Side-Chain Changes in a Minibinder for an ABC Transporter ATPase

The target is the ATPase component of an ABC-type transporter from Actinomycetes, possibly a single domain of it: MAIIECEDITVRHPHAPTPAVSGLSTFVEQGEWLNIVGPNGCGKSTLLHAFAQVLSLESGRLKMGEGDVEKHFAFGLKAAKQRRFFARTVALMPQNPTIPAGLSVFDYVLLGRHPHSYAPGRADDEIVKRCLADLKLEHFSDRGLDELSGGERQRVSLARALAQEPRIVLLDEPTSALDIGHAQETLELIDAIRHRLGLTVIAAMHDLTLTAQYGDRVLMMNGGRKVFEGTAAEVLTAQRISEIYDATVIVEVIDGRPVVIPQRSH

The starting binder has 72 residues: MKKKKKKKRKKRYARAIVLYVRFEIEQRRDDDDDEDFFSFDVLNLIEQLRYFLEENDDDNEDIEEVLEEAER

The two are predicted to dock like this:
Amino acid sequence: MAIIECEDITVRHPHAPTPAVSGLSTFVEQGEWLNIVGPNGCGKSTLLHAFAQVLSLESGRLKMGEGDVEKHFAFGLKAAKQRRFFARTVALMPQNPTIPAGLSVFDYVLLGRHPHSYAPGRADDEIVKRCLADLKLEHFSDRGLDELSGGERQRVSLARALAQEPRIVLLDEPTSALDIGHAQETLELIDAIRHRLGLTVIAAMHDLTLTAQYGDRVLMMNGGRKVFEGTAAEVLTAQRISEIYDATVIVEVIDGRPVVIPQRSH
Amino acid sequence: MKKKKKKKRKKRYARAIVLYVRFEIEQRRDDDDDEDFFSFDVLNLIEQLRYFLEENDDDNEDIEEVLEEAER
Repeated sequence: MAIIECEDITVRHPHAPTPAVSGLSTFVEQGEWLNIVGPNGCGKSTLLHAFAQVLSLESGRLKMGEGDVEKHFAFGLKAAKQRRFFARTVALMPQNPTIPAGLSVFDYVLLGRHPHSYAPGRADDEIVKRCLADLKLEHFSDRGLDELSGGERQRVSLARALAQEPRIVLLDEPTSALDIGHAQETLELIDAIRHRLGLTVIAAMHDLTLTAQYGDRVLMMNGGRKVFEGTAAEVLTAQRISEIYDATVIVEVIDGRPVVIPQRSH
Repeated sequence: MKKKKKKKRKKRYARAIVLYVRFEIEQRRDDDDDEDFFSFDVLNLIEQLRYFLEENDDDNEDIEEVLEEAER
């Protein structure tokens, strides 16, 4: 049962001379973890922002949610009820969450309760505490956001997205500010939360080896278009990576998962 | 007893929204992209500020200022 269906979607940033995503078709099954990969500028973030309704479709069809879910193409014409309902279904963790000074971690994550309550109460506090605990952030609750590392801020941003209690979580490079140990821990926590709650995850990923370690399927983009889709082993071959990323790599399959190894010249 | 604690919690939450929305507006102005759209979470938080203004507590100046900037 697909929870996301894309049919020939095209997405253009305002005033851009060419679309950032062109004629893309795919589907995402409920509970699936899809990783989107590709070189910088290939359209990964644009695709996520279209799913998040931050950007409108220029053309094509997008269906999100179960059953008779309507496609969305303009946020300025939607009723407030529609916006709240969508935010109960879909949450976005942006690539570079900017975090205002003067907020504690707890208060920032509490903002994620906006689809559920105009005046958050004790029940919302408990949900925030749970989201922080799920991400091993319990002890940061009273800290100011300005006291956190970049990686800690990214995990706090994830906690806020989870506080929306979504069915679909969109992650824009969720490990980009993290060393390998913290990246592993974050992806392990996401996967555990995904399985416990039955979440659907779509992540734009930079690290191709981590892409193979976490998630169910890979969608490779280039030039705004989908060029390959399948399991990590099917998509992440040395030939494809070399052609699409203009790189020299070896790919070894270890325990059924590709490991992408850059090769220096000479 | 509990009413005073609930009023203090609501003020804290409203201030958190003000700080967050103000920051989002400033980020849009600093971006060379000419995008005028707020995300649904920002729009929902703006609606919550209007809700707090209608309940009218003292000292709503910050809320009124942010709402005026958001409508631009």

Two binder helices, joined by a loop, lie across the site. The first covers a nonpolar patch formed by target P100, L103, Y108, L110 and L111, with D107 and R160 at its edges. The second meets a more polar surface that includes target R83, R84, H114 and Y118. All structures and effects on binding described here come from computer prediction, and none has been measured. Each round alters the parent sequence, meaning the best binder so far.

Round 1 makes Y13F + F38Q. Binder Y13, in the first helix, rests against target L110, L111 and P120, while F38, in the loop, only grazes target F75. If this pair is engineered into the binder, the target is predicted to find it an essentially unchanged partner, and the parent sequence stays. F13 keeps the tyrosine's contacts and adds target H114, and Q38 lies lightly against target V54. Elsewhere, binder Y20 loses a hydrogen bond to target R160, and binder E47 loses a salt bridge to target R83. The ring at position 13 seems able to do its packing without a hydroxyl.

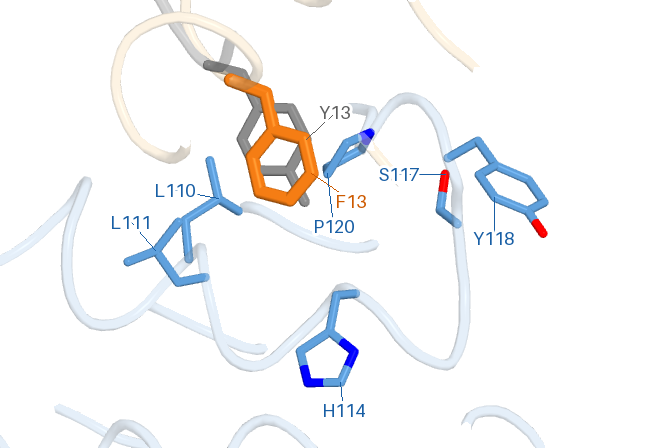
Y13F near target L110, L111, H114 and P120, with the old side chain in gray, the new one in orange and target residues in blue. Throughout, dashed lines are the polar contacts of just the one model drawn; the text follows the consensus of the predictions, so the two can differ.

Round 2 makes L19F + Y20M, both in the first helix. Binder L19 lies on target G102 and L103. Y20 sits among target P100, Y108, L111 and R160 and hydrogen bonds to the arginine. With these changes, the modelled complex seems more loosely bound, so neither is kept. F19 contacts target P100 and L103, and M20 retains the nonpolar neighbors but loses R160 entirely. A flexible methionine may be a poor substitute for a broad ring with a polar tip, although F19 could share the blame.

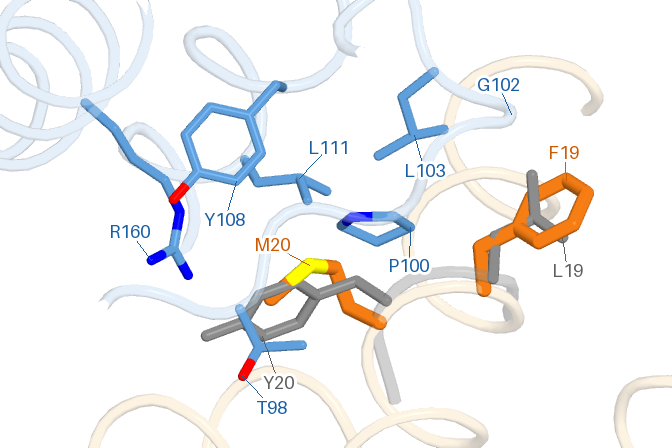
L19F + Y20M near target P100, G102, L103, Y108, L111 and R160.

Round 3 makes A16L. This small first-helix residue just reaches target L103, D107 and L111. With A16L in place, predicted binding is about the same as for the parent sequence, which is retained. The leucine settles against target L103 and D107, and binder R9 gains hydrogen bonds to the backbone of target P120 and G121. There appears to be room for a larger aliphatic group, but no reward for supplying one.

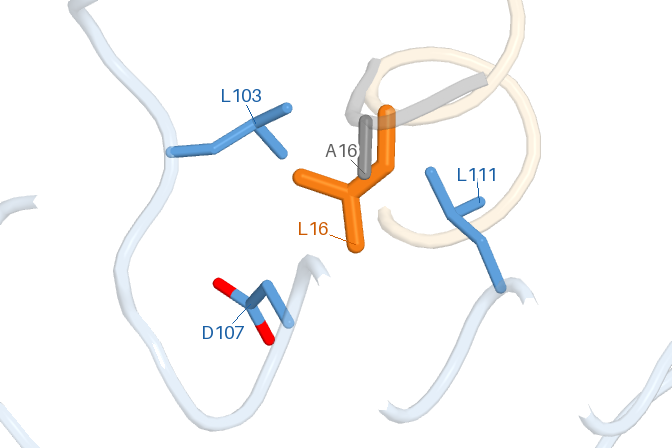
A16L beside target L103, D107 and L111.

Round 4 makes S39L at the end of the loop, where the serine brushes target V54. The target is expected to hold this variant about as tightly as the parent sequence, and the change is dropped. L39 finds no lasting contact with the target. A hydrophobic side chain presumably adds little unless it has a surface to be buried against.

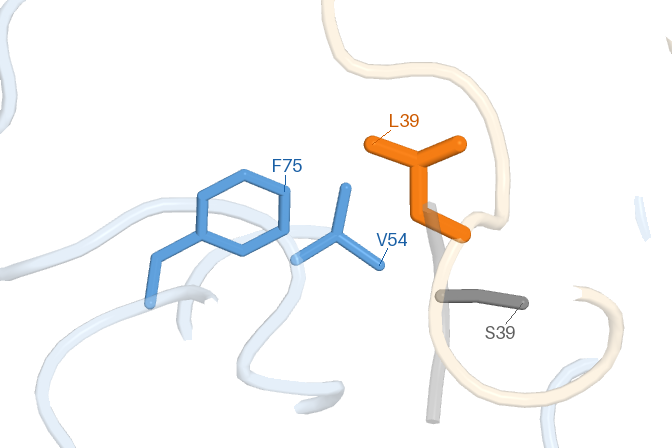
S39L with target V54 and F75.

Round 5 makes A16Y, again replacing the alanine that sits lightly against target L103, D107 and L111. With A16Y, the computed complex seems far more loosely bound, and the alanine stays. The tyrosine contacts target L103 and D107 and even hydrogen bonds to D107, so the contacts alone do not explain the loss. Since leucine is tolerated, one plausible reading is that a long, rigid ring exceeds the available space and disturbs the seating of the helix.

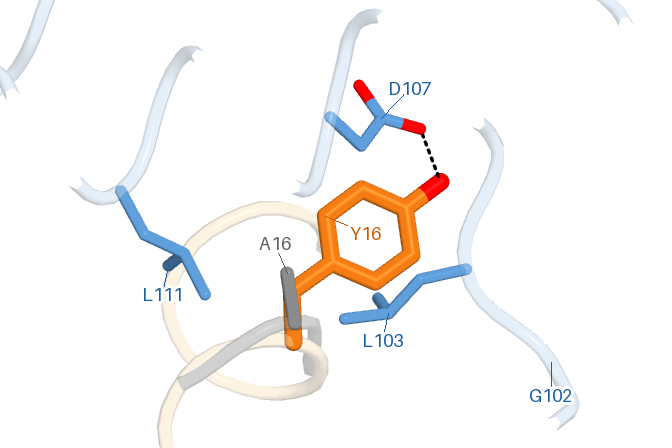
A16Y among target G102, L103, D107 and L111.

Round 6 makes E35Q, removing the charge from a loop residue that has only a glancing contact with target P14. With E35Q in place, modelled binding roughly matches that of the parent sequence, and the change is not adopted. Q35 has no persistent partner on the target, which suggests that little depends on the charge at this peripheral position.

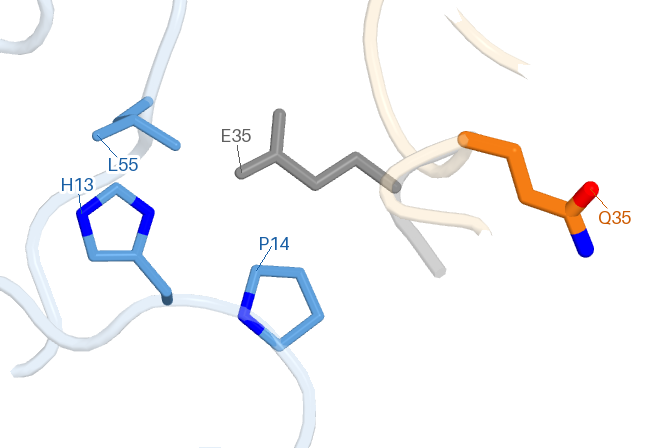
E35Q with target H13, P14 and L55.

Round 7 makes F40N at the start of the second helix. The phenylalanine presses against target Q53, F75, R83 and F86. If F40N is engineered into this binder, the target is predicted to find it a tighter partner, and the variant becomes the parent sequence. N40 makes only light contact with target A52, L77, R83 and F86. In the first helix, binder Q27 gains a hydrogen bond to target T98, and binder R9 bonds to the backbone of target P120 and G121, as it also does in round 3 without benefit. The large ring may have been crowding a partly polar corner, so that a small amide lets the whole binder settle more comfortably. A side chain with extensive contacts is not necessarily a helpful one.

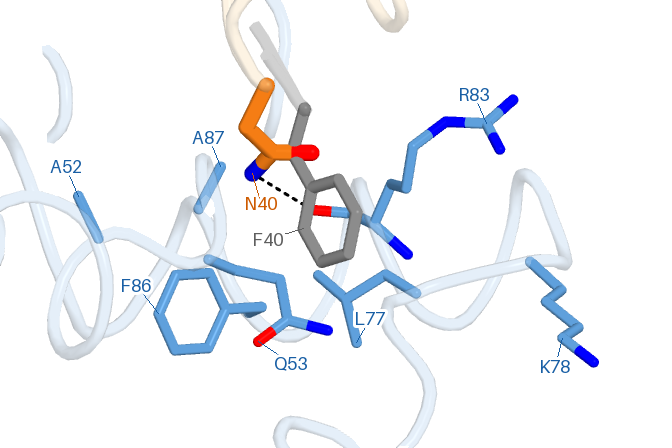
F40N amid target A52, Q53, L77, R83 and F86.

Round 8 makes L19K + Q27K in the first helix. Binder L19 covers target G102 and L103, and Q27 has its hydrogen bond to target T98. With both lysines, the modelled complex seems just as tightly bound, and the parent sequence stands. K19 still lies on target L103 and hydrogen bonds to the backbone of G102, whereas K27 gives up the bond to T98. The methylene groups of lysine can probably stand in for leucine at an exposed edge.

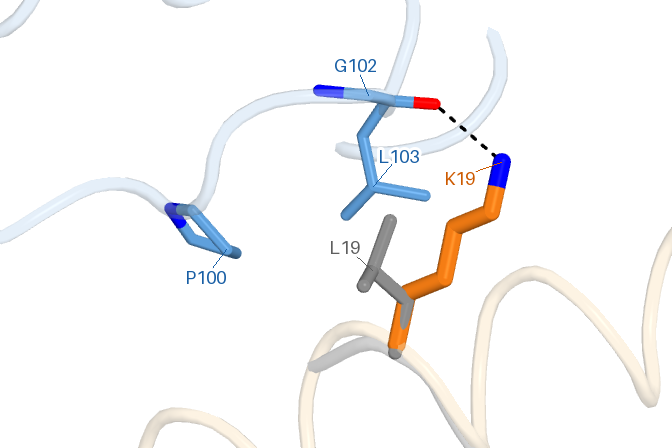
L19K beside target P100, G102 and L103.

Round 9 makes R9K + E47D. Binder R9, in the first helix, bonds to the backbone of target P120 and G121 and forms a salt bridge with D125. E47, in the second, rests on target A80. With this pair in place, predicted binding is level with that of the parent sequence, so neither is carried forward. K9 keeps the salt bridge but loses the backbone bonds, and D47 pairs with target R83. Both changes preserve charge, which may be enough here, though a loss at one position could hide a gain at the other.

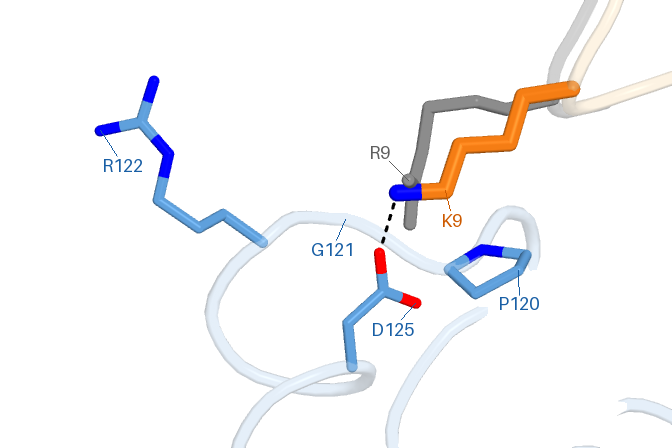
R9K near target P120, G121, R122 and D125.

Round 10 makes L45W in the second helix, where the leucine leans on target H114. The target is expected to find this variant a looser partner, and L45 is retained. The tryptophan reaches target L111, H114 and R160 and hydrogen bonds to the backbone of L111. Meanwhile, binder R9 loses its backbone bonds and binder L19 leaves target G102. The bulky indole may win its local contacts by pushing the first helix out of position.

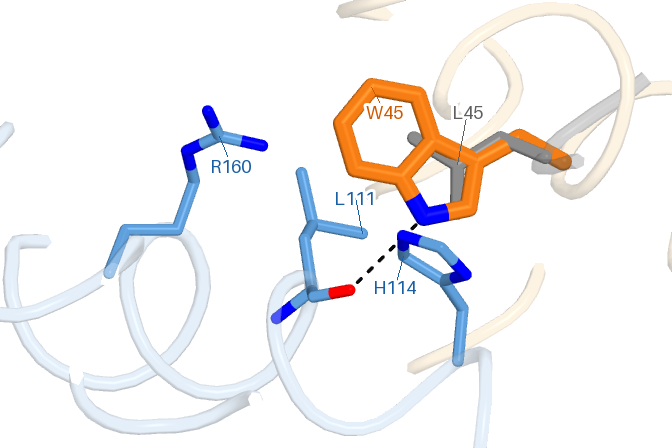
L45W against target L111, H114 and R160.

Round 11 makes F37Y + Q48F. Binder F37, in the loop, now lies on target V54 and L55. Q48, in the second helix, contacts target H114 and Y118 and hydrogen bonds to the backbone of H114 and S117. With these changes, the computed complex seems more loosely bound, and both are discarded. Y37 keeps the same neighbors, but F48 retains only target Y118. Phenylalanine cannot satisfy backbone polar groups, which makes Q48F the likelier cause, although it is not tested alone.

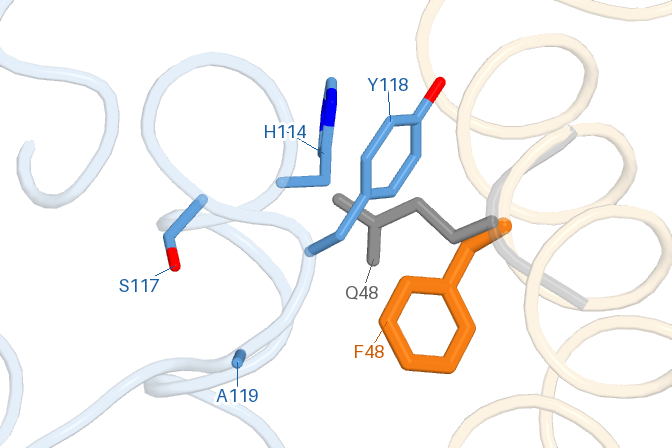
Q48F near target H114, S117, Y118 and A119.

Round 12 makes L43E + Y51M in the second helix. Binder L43 lies along target R83, and Y51 rests on target Y118. With both in place, predicted binding is much the same as for the parent sequence, which carries on unaltered. Each new residue keeps its predecessor's partner, and E43 forms no salt bridge despite lying beside an arginine. These positions seem to accept quite different side chains that cover the same surface.

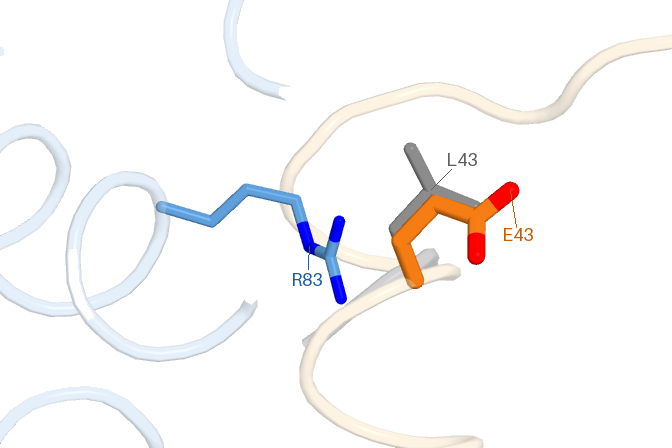
L43E alongside target R83.

Round 13 makes F23L + Q48N. Binder F23, in the first helix, sits on target P100, while Q48 bonds to the backbone of target H114 and S117 and contacts Y118. If this pair is engineered into the binder, the target is predicted to find it a tighter partner, and both changes enter the parent sequence. L23 contacts target T98 as well as P100. N48 keeps S117 and Y118 but exchanges the bond to H114 for one to target R84. Binder A16, D41 and L45 also gain packing against target L103, H114 and L111, respectively. The smaller side chains may let the helices sit closer while preserving an amide at position 48, but the credit cannot be divided between them.

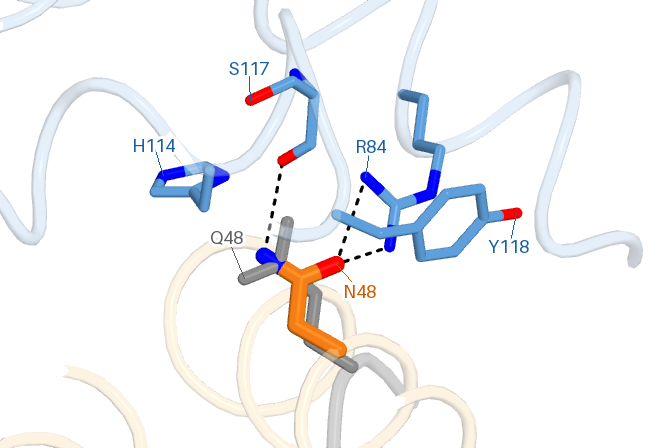
Q48N among target R84, H114, S117 and Y118.

Round 14 makes D32G in the loop, where the aspartate has no stable contact with the target. With D32G, the modelled complex seems just as tightly bound, and the aspartate is kept. The glycine likewise finds no partner. Binder N40 loses a hydrogen bond that it makes to the backbone of target A52 in the parent sequence, and binder R15 gains one to the backbone of target G102. Position 32 is probably too remote to matter much.

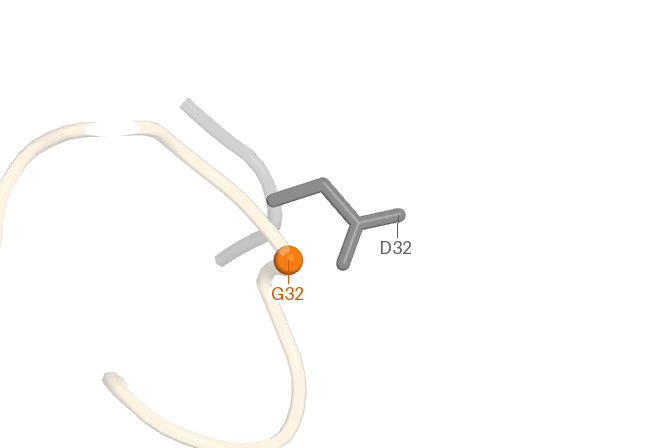
D32G, with no target residue close enough to be drawn.

Round 15 makes L19K alone, replacing the leucine on target G102 and L103. With L19K in place, predicted binding is about equal to that of the parent sequence, which is left as it is. As in round 8, the lysine lies on target L103 and bonds to the backbone of G102. Binder D41 loses a hydrogen bond to target H114. The result supports the view that position 19 needs no strictly hydrophobic residue.

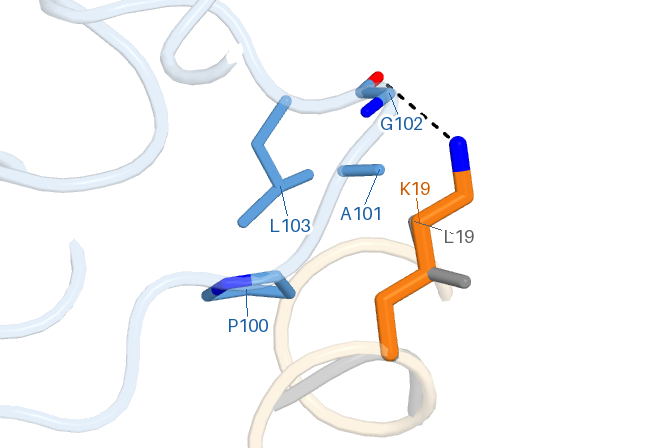
L19K with target P100, A101, G102 and L103.

The best design overall combines F23L + F40N + Q48N. It is predicted to bind far better than the starting binder, with a confidently modelled interface, and its sequence is: MKKKKKKKRKKRYARAIVLYVRLEIEQRRDDDDDEDFFSNDVLNLIENLRYFLEENDDDNEDIEEVLEEAER

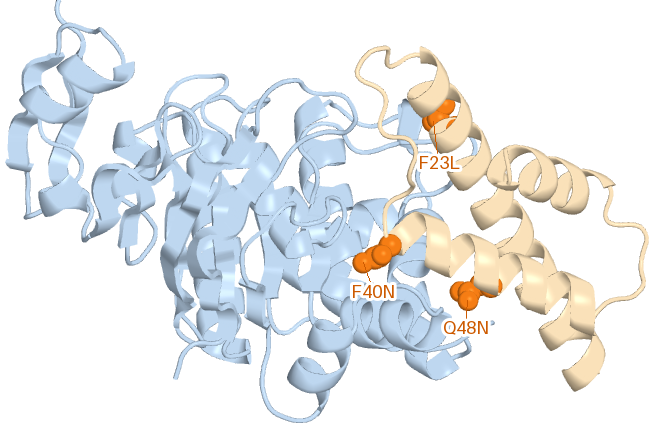
The final complex, with the target in pale blue, the binder in pale orange and side chains that differ from the start as orange spheres.

For this target, the predictions favor modestly sized side chains around an aromatic core. In the first helix, that means a ring at binder position 13 against target L110, L111 and P120, and probably tyrosine at 20 between target P100, Y108 and R160. Alanine or leucine suits position 16, and leucine at 23 is favored together with asparagine at 48.

In the second helix, the predictions favor small amides at 40, near target A52, and at 48, between target R84 and S117, with leucine at 45. Binder D41 and N44, engaging target H114, R160, R83 and R84, and binder R12, paired with target D107, also carry the modelled interface, though none is varied. Positions 9, 19, 27, 43, 47 and 51 and several loop residues appear more forgiving. The predictions argue against tyrosine at 16, phenylalanine at 40, tryptophan at 45 and probably phenylalanine at 48, all places where a bulky ring fares worse than a smaller residue.